Nanobody mutations against a WYL domain protein

The binder covered a patch of a WYL domain-containing protein from Acidobacteriota, where a loop bearing aspartate, proline, phenylalanine and arginine lay beside a group of largely hydrophobic strand residues.

Target sequence: MENFRQFEAGPDPFGRTWKVYFKWLQTAISLRHSDTVDVKFELRDDGTRMEKTIAMPHVDLLELSRKAGRPLTDAWCSRLAASHLKHLIETAEDLEKDLVTVSPEDLARYDAQFEEALHSARSH

Starting nanobody: QLQLVESGGGLVQAGGSMRLSCAASRNIINYEAGWHRQAPGKQRELVAKIYGSDTSYADSVKGRFTISRDNTKNTVYLQMNSLKVEDTAVYYCAARQSRGIGIYWGQGTQVTVSS

Structure prediction before any mutation:
């Protein structure tokens, strides 16, 4: 996903499409869990507004950055988070949660999908 | 928290009929409710949904399946007629508040249609 700042997600399992807006990214530290990069989005559908936070453990981002040769940037982290939120909406996984933590396997999968899309676009 | 429990699945001959039930743990009048199914090796798909008096069906089941609800019993039904082998799947009940995003899922019930 190239444009993490505004995108559509859906249809979800009931056929609804959500407009998604990036709000912020921040590093979060808590007494209860590891250091994470958190990305907040606003979701809108026909007068309904709500927020979701996607949390990515900093250690997992560093490991993927090193293995895939990616600079660890806010934009790269935000694209990973946006990809996960799109997946959650379309599959209806974990949608009852206000904060969702992404697995390292999912992070790697989203990064690989981004590279594939870039390759396809360059191949025209 | 809303709990959904499916019942009524099993083995049925092609051409036969079966009725699935989904019991909700509380009143769901303000919920959109639906049935989804997942065949082996395939993605879960919406089969039918109901909100108020409005119903919608997947093209593959139109004319054969009917969704209904009884709000006094907090129960959603799927009447399946003229069953085909390709209807074989795990069937899941789902519900969502009309203004929410989160979906509550049942555990699923197996429907097997034999030729």
């Amino acid at each position: 996903m190239e444009n993490f700042r505004q995108f559509e997600a859906g249809p979800d399992p009931f056929g609804r499409t959500w407009k998604v807006y990036f709000k912020w990214l921040q590093t979060a530290i808590s007494l209860r869990h590891s250091d994470t990069v958190d990305v907040k989005f606003e979701l809108r559908d026909d007068g309904t507004r709500m927020e979701k936070t996607i949390a990515m453990p900093h250690v997992d981002l560093l490991e993927l950055s090193r293995k895939a040769g990616r600079p660890l940037t806010d934009a790269w982290c935000s694209r990973l988070a946006a990809s996960h939120l799109k997946h959650l909406i379309e599959t209806a996984e974990d949608l009852e949660k206000d904060l969702v933590t992404v697995s390292p396997e999912d992070l790697a999968r989203y990064d690989a999908q981004f590279e594939e899309a870039l390759h396809s676009a360059r191949s025209h | 928290q809303l709990q959904l429990v499916e019942s009524g699945g099993g083995l049925v001959q092609a051409g036969g009929s079966m009725r699935l039930s989904c019991a909700a743990s509380r009143n769901i009048i303000n919920y959109e409710a639906g049935w989804h199914r997942q065949a082996p090796g395939k993605q879960r798909e919406l089969v039918a949904k109901i909100y108020g008096s409005d119903t919608s069906y997947a093209d593959s089941v139109k004319g054969r399946f009917t969704i209904s609800r009884d709000n006094t019993k907090n129960t959603v039904y799927l009447q399946m007629n003229s069953l085909k082998v390709e209807d074989t799947a795990v069937y899941y009940c789902a519900a969502r508040q009309s203004r929410g995003i989160g979906i509550y899922w049942g555990q699923g019930t197996q429907v097997t249609v034999s030729s």

All structures and outcomes were computed, and none was checked by experiment. Numbering runs sequentially along each chain rather than by an antibody scheme. Mutations were always in the binder, and residues in three-letter form are the target's unless marked otherwise.

In the starting design, the first reference, binder His36 and Lys49 hydrogen-bonded to the backbone of Pro13 and Phe14 respectively, while CDR3 reached from that loop across to Trp18 and Met50. The reference at each step was the best design so far.

Step 1 changed alanine 33, which grazed Phe14, to isoleucine, and isoleucine 103, which lay against Pro13, Phe14 and Ala92, to leucine. Predicted binding was reduced. No reliable pose emerged to show which mutation was responsible.

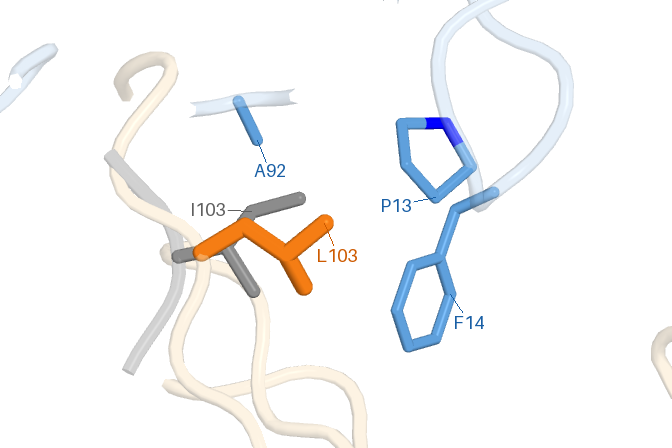
Isoleucine 103 to leucine near Pro13, Phe14 and Ala92, with the old side chain gray, the new one orange and target residues blue. Each close-up shows one of several predicted models, with close polar atoms joined by dashes; a bond that most other predictions lack is treated as absent in the text.

Step 2 changed arginine 96 to glutamine and glutamine 97 to glutamate. The arginine had formed a salt bridge with Asp12 and rested on Phe14 and Arg16, while position 97 had no steady partner. Computed binding went up, and this became the reference. Glutamine 96 kept the packing and hydrogen-bonded to Asp12 and Arg16, glutamate 97 brushed Arg16, and binder Ile101 gained contact with Ile89. Removing a positive charge beside Arg16 probably helped, though the added negative charge may have contributed.

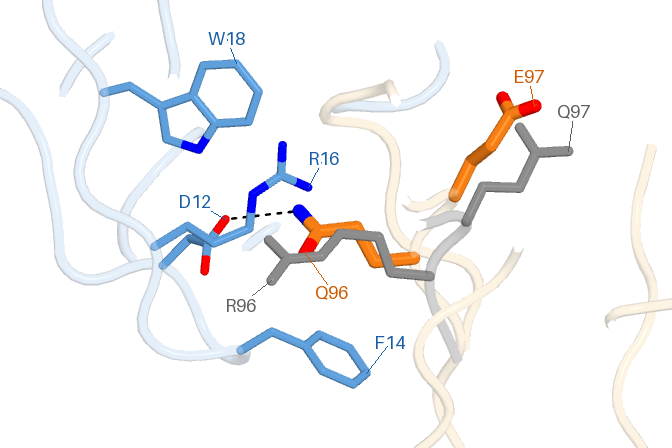
Arginine 96 to glutamine and glutamine 97 to glutamate, with Asp12, Phe14 and Arg16.

Step 3 took arginine 99, at the edge of Thr48, to phenylalanine, and tyrosine 104, resting on Glu96, to methionine. The modelled interaction got much weaker. The binder could not be placed with confidence, leaving the cause open.

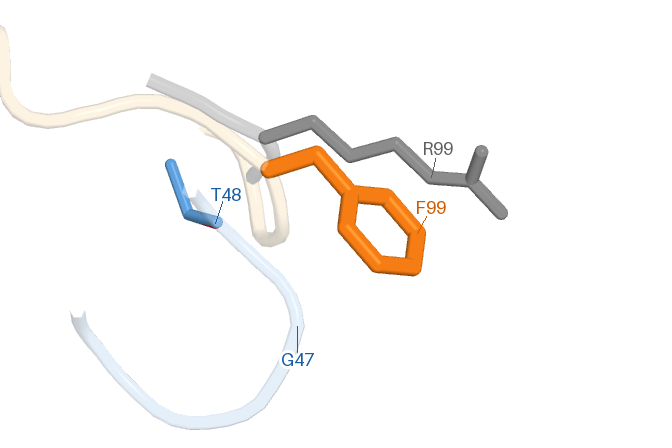
Arginine 99 to phenylalanine beside Gly47 and Thr48.

Step 4 changed isoleucine 101 to tyrosine and glycine 102 to threonine. The isoleucine had sat among Trp18, Met50, Ile89 and Leu95, and the glycine had skimmed Leu95 and Glu96. Computed binding went down. Tyrosine reached Leu43 and hydrogen-bonded to the Glu51 backbone but left Ile89, and threonine met Glu96. Binder Gln96 lost its hydrogen bond to Arg16, suggesting that the extra bulk shifted CDR3.

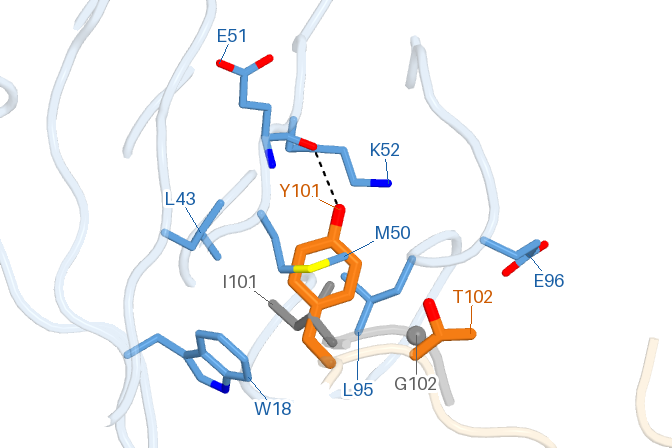
Isoleucine 101 to tyrosine and glycine 102 to threonine, with Trp18, Leu43, Met50, Glu51 and Glu96.

Step 5 changed glutamine 96, the partner of Asp12 and Arg16, to glycine, and glycine 100, whose backbone bonded to Arg16, to threonine. The pair was predicted to be severely damaging and gave no dependable pose. Both mutations could have disturbed the hydrogen bonds around Arg16.

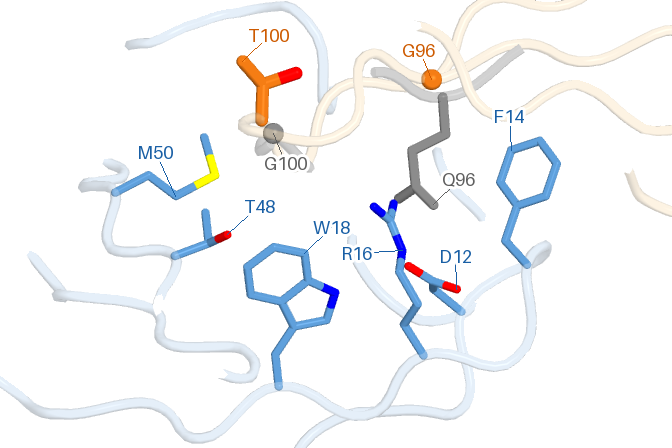
Glutamine 96 to glycine and glycine 100 to threonine, with Asp12, Phe14 and Arg16.

Step 6 took serine 98 to alanine and glycine 102 to alanine. Both had made only light contact, the serine with Arg16 and Thr48, the glycine with Leu95 and Glu96. Predicted binding was improved, and both mutations were kept. Position 98 had the same contacts, while alanine 102 settled against Glu96. Its methyl group may have filled a small gap or stiffened the loop, although neither mutation was tested alone.

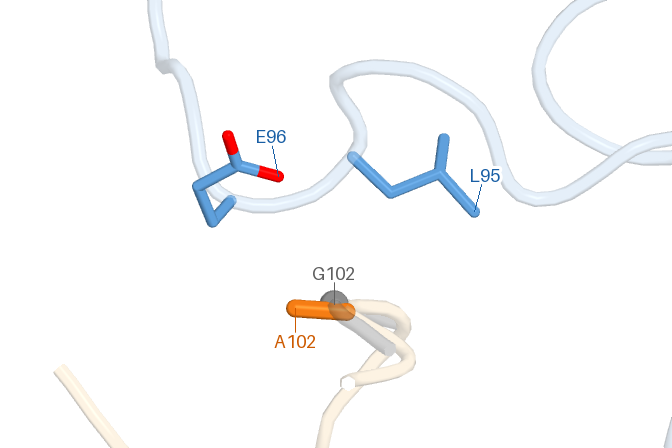
Glycine 102 to alanine beside Leu95 and Glu96.

Step 7 changed glycine 34, just touching Phe14, to leucine, and alanine 98, near Arg16 and Thr48, to aspartate. Computed binding went down sharply, with no trustworthy pose. Leucine may have crowded Phe14.

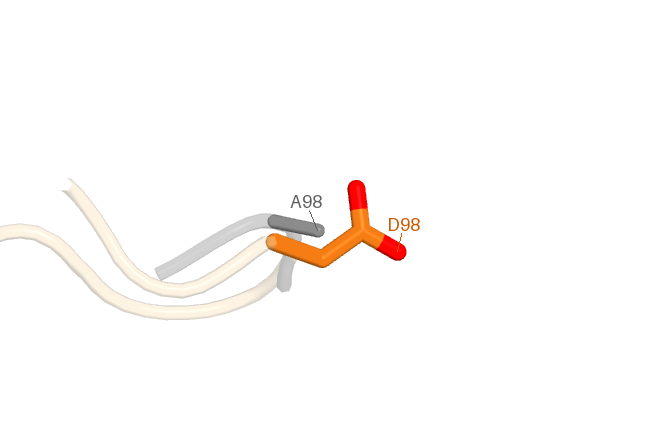
Alanine 98 to aspartate, laid onto the reference pose, with no target residue close enough to draw.

Step 8 changed glutamate 32, which lay on Phe14, to isoleucine, and glycine 52, a CDR2 residue without steady contact, to leucine. Predicted binding was essentially unchanged, so the reference stayed. Isoleucine still lay on Phe14 and binder Leu46 joined it, while leucine 52 found no partner. The added contact brought no evident net gain.

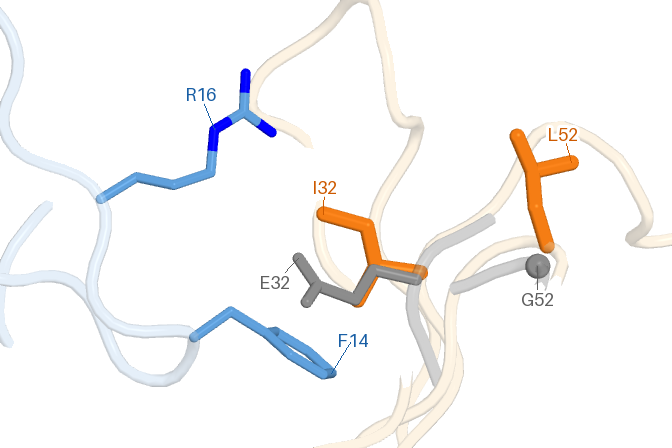
Glutamate 32 to isoleucine and glycine 52 to leucine, with Phe14 and Arg16.

Step 9 took glycine 34, at the rim of Phe14, to tryptophan, and isoleucine 103, on Pro13, Phe14 and Ala92, to tyrosine. The variant was predicted to bind far more weakly, and its placement was uncertain. The space around Phe14 probably could not hold such large rings.

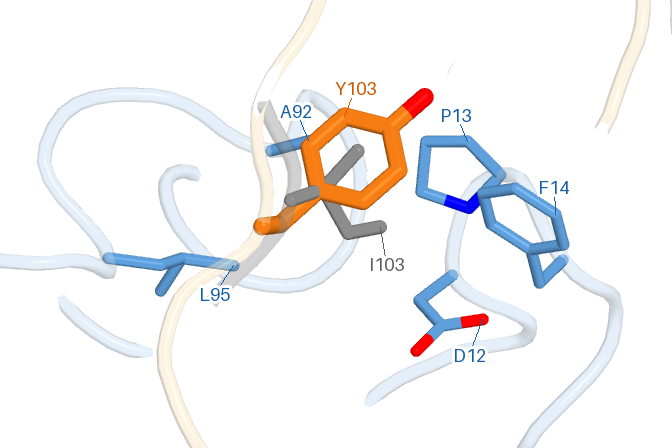
Isoleucine 103 to tyrosine, laid onto the reference pose, with Pro13, Phe14 and Ala92.

Step 10 changed arginine 99, which brushed Gly47 and Thr48, to serine, and isoleucine 101, on Trp18, Met50, Ile89 and Leu95, to leucine. The modelled interaction got weaker. Serine grazed only Thr48, and leucine traded Ile89 for Leu43 and Lys52. This patch may prefer the branching of isoleucine, but losing the arginine could also explain the result.

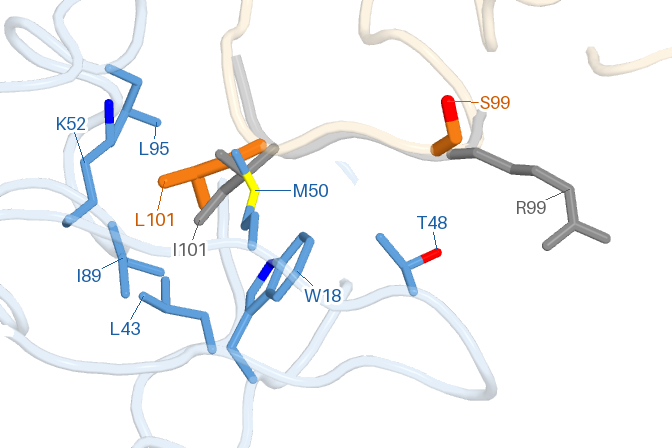
Arginine 99 to serine and isoleucine 101 to leucine, with Trp18, Leu43, Thr48, Lys52 and Ile89.

Step 11 changed alanine 95, in slight contact with Phe14, to isoleucine, and isoleucine 103, against Pro13, Phe14 and Ala92, to methionine. Predicted binding was reduced. Both positions kept their partners, so the contacts did not explain the loss.

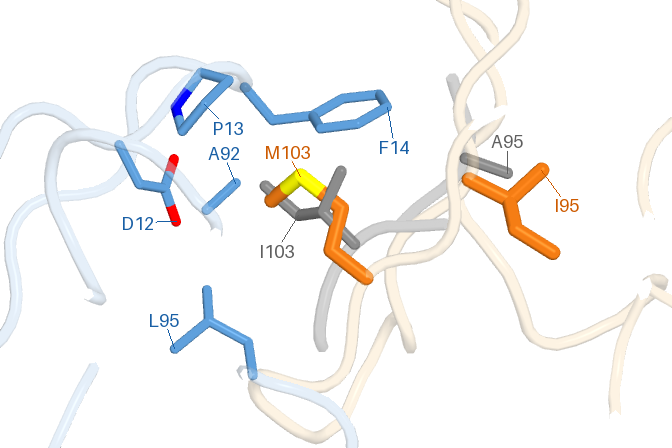
Alanine 95 to isoleucine and isoleucine 103 to methionine, with Pro13, Phe14 and Ala92.

Step 12 took alanine 33, which grazed Phe14, to leucine, and alanine 98, which grazed Arg16 and Thr48, to tyrosine. Computed binding went down steeply. Leucine gained nothing, and tyrosine had no steady partner. The backbone of binder Glu97 lost a hydrogen bond to Arg16, and binder Tyr104 left Glu96, as though the larger side chains had displaced CDR3.

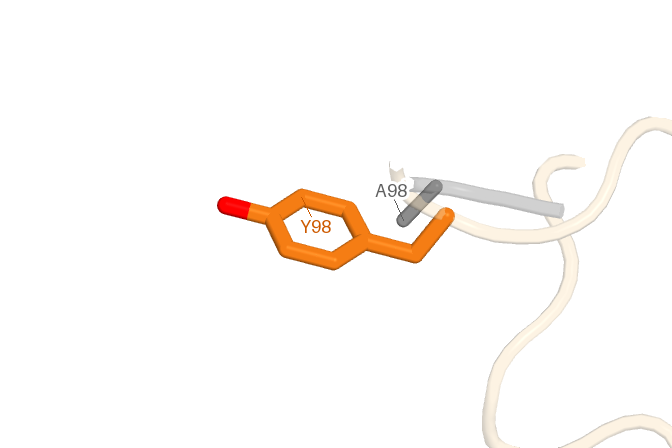
Alanine 98 to tyrosine, with no target residue close enough to draw.

Step 13 changed glutamate 32, on Phe14, to isoleucine, and tyrosine 104, on Glu96, to lysine. The variant was predicted to bind more tightly and became the reference. Isoleucine 32 and binder Leu46 both met Phe14, lysine made no steady contact, and binder Trp105 lost contact with Ala92. Comparison with step 8 hinted that the lysine mattered, perhaps through longer-range attraction to Glu96, but neither step isolated a mutation.

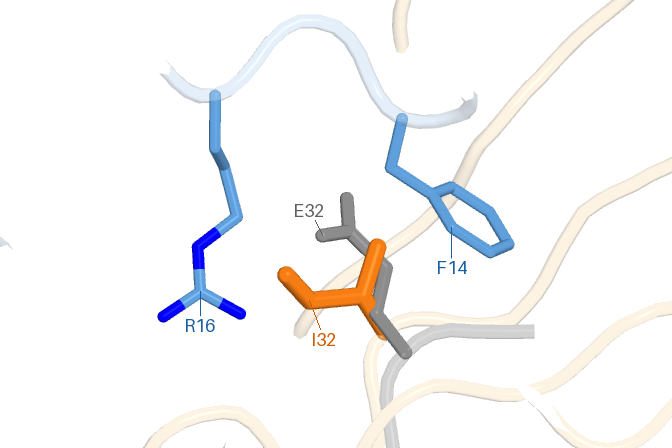
Glutamate 32 to isoleucine, with Phe14 and Arg16.

Step 14 changed arginine 99, bordering Gly47 and Thr48, to aspartate, and isoleucine 101, in the hydrophobic patch around Trp18, to arginine. The modelled interaction got far weaker. Aspartate only skimmed Trp18, Thr48 and Met50, while arginine lost the packing and lay near Lys52. Binder Glu97 lost its bond to Arg16, and binder Ala102 its contact with Leu95. Exchanging hydrophobic contact for charge repulsion was a likely cause.

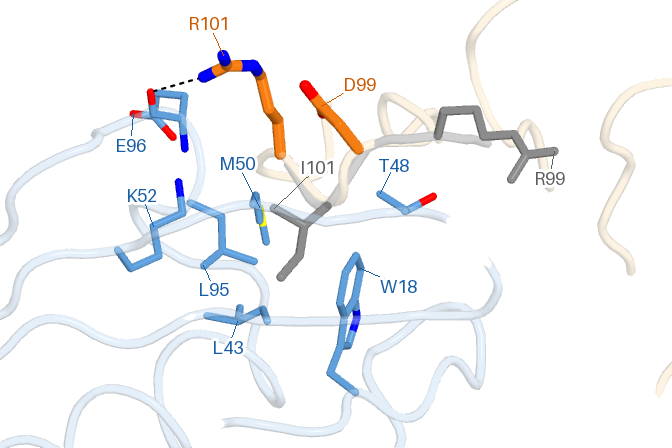
Arginine 99 to aspartate and isoleucine 101 to arginine, with Trp18, Thr48, Met50 and Lys52.

Step 15 took glutamine 96, hydrogen-bonded to Asp12 and Arg16, to methionine, and alanine 102, against Leu95 and Glu96, to serine. Predicted binding was greatly reduced. Methionine lay along Asp12, Pro13, Phe14 and Arg16 without hydrogen bonds. Serine bonded to the backbone of Leu95 and Glu96, which apparently did not compensate.

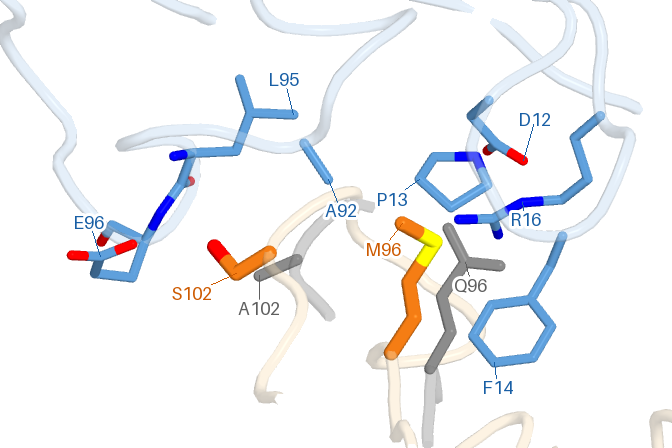
Glutamine 96 to methionine and alanine 102 to serine, with Asp12, Arg16, Leu95 and Glu96.

Step 16 changed glutamine 96, which bridged Asp12 and Arg16, to leucine, and arginine 99, next to Gly47 and Thr48, to lysine. This was predicted to be highly damaging. Leucine kept only the packing on Phe14 and Arg16, and lysine brushed Thr48 and Met50. Binder Glu97 and Ala98 lost their backbone bonds to Arg16, and binder Ile101 left Ile89. A nonpolar residue at 96 probably could not satisfy its charged neighbours.

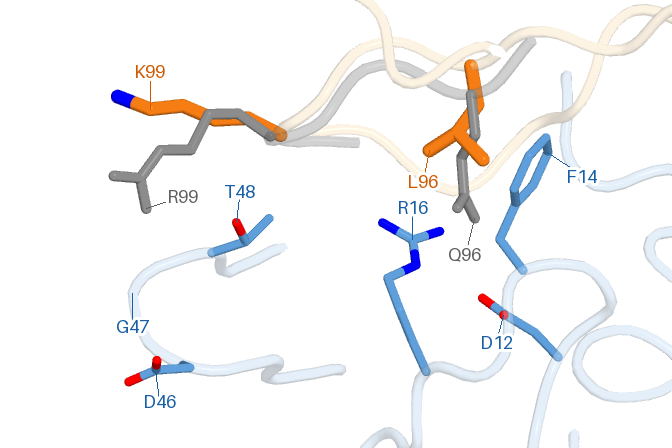
Glutamine 96 to leucine and arginine 99 to lysine, with Asp12, Phe14, Arg16 and Thr48.

Step 17 changed isoleucine 32 to threonine and glycine 34 to arginine in CDR1, where they had touched Phe14 firmly and faintly, respectively. Computed binding went down a long way, and no credible pose remained. As with leucine and tryptophan, position 34 may have lacked room.

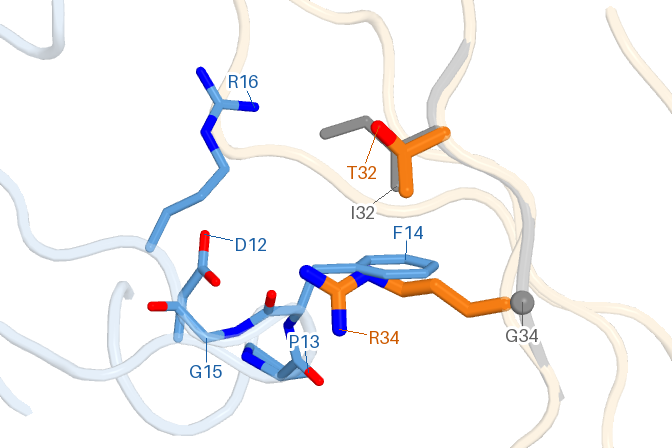
Isoleucine 32 to threonine and glycine 34 to arginine, laid onto the reference pose, with Pro13, Phe14 and Gly15.

Step 18 took glycine 100, bonded through its backbone to Arg16, to aspartate, and isoleucine 101, on Trp18, Met50, Ile89 and Leu95, to leucine. The variant was predicted to bind much more weakly. The backbone bond survived, and leucine again left Ile89 and met Lys52. The drop exceeded that in step 10, suggesting an added cost from replacing the flexible glycine.

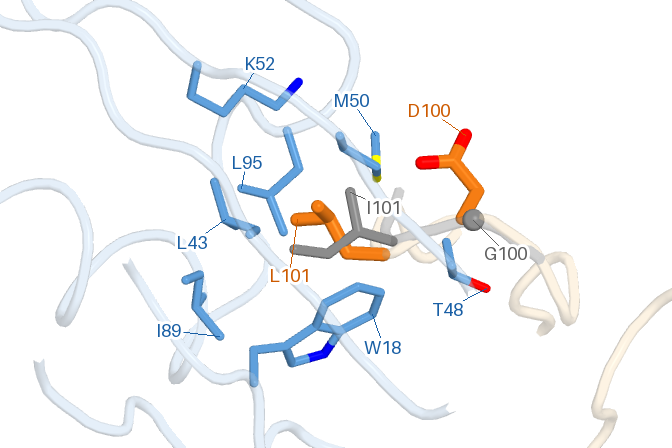
Glycine 100 to aspartate and isoleucine 101 to leucine, with Trp18, Met50, Lys52 and Ile89.

The best design came from step 13. It carried glutamate 32 to isoleucine, arginine 96 to glutamine, glutamine 97 to glutamate, serine 98 to alanine, glycine 102 to alanine and tyrosine 104 to lysine. Its predicted binding was greatly improved over the start, with moderate confidence in the modelled interface.

Final nanobody: QLQLVESGGGLVQAGGSMRLSCAASRNIINYIAGWHRQAPGKQRELVAKIYGSDTSYADSVKGRFTISRDNTKNTVYLQMNSLKVEDTAVYYCAAQEARGIAIKWGQGTQVTVSS

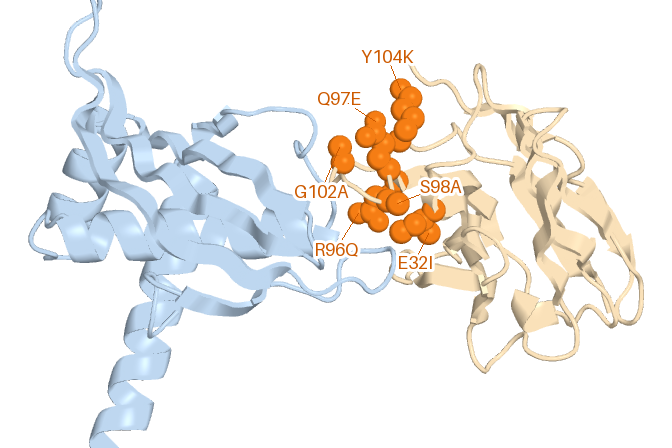
The final complex, with the target pale blue, the binder pale orange and side chains that differ from the start as orange spheres.

Overall, the predictions favored a close fit around the target's Pro13 and Phe14, supplied by binder Ile32, His36, Leu46, Lys49, Ala94, Ile103 and Trp105. For Asp12 and Arg16 they favored a neutral, hydrogen-bonding glutamine at binder position 96, supported by backbone bonds to Arg16 from positions 97, 98 and 100. Isoleucine at 101 best suited the patch of Trp18, Met50, Ile89 and Leu95, with small alanines at 98 and 102. Because mutations came in pairs, individual effects remained inferences, but the predictions argued against added bulk at binder positions 33, 34, 95 and 98, a nonpolar residue at 96, a positive charge at 101, and replacement of binder Arg99, Gly100 or Ile103.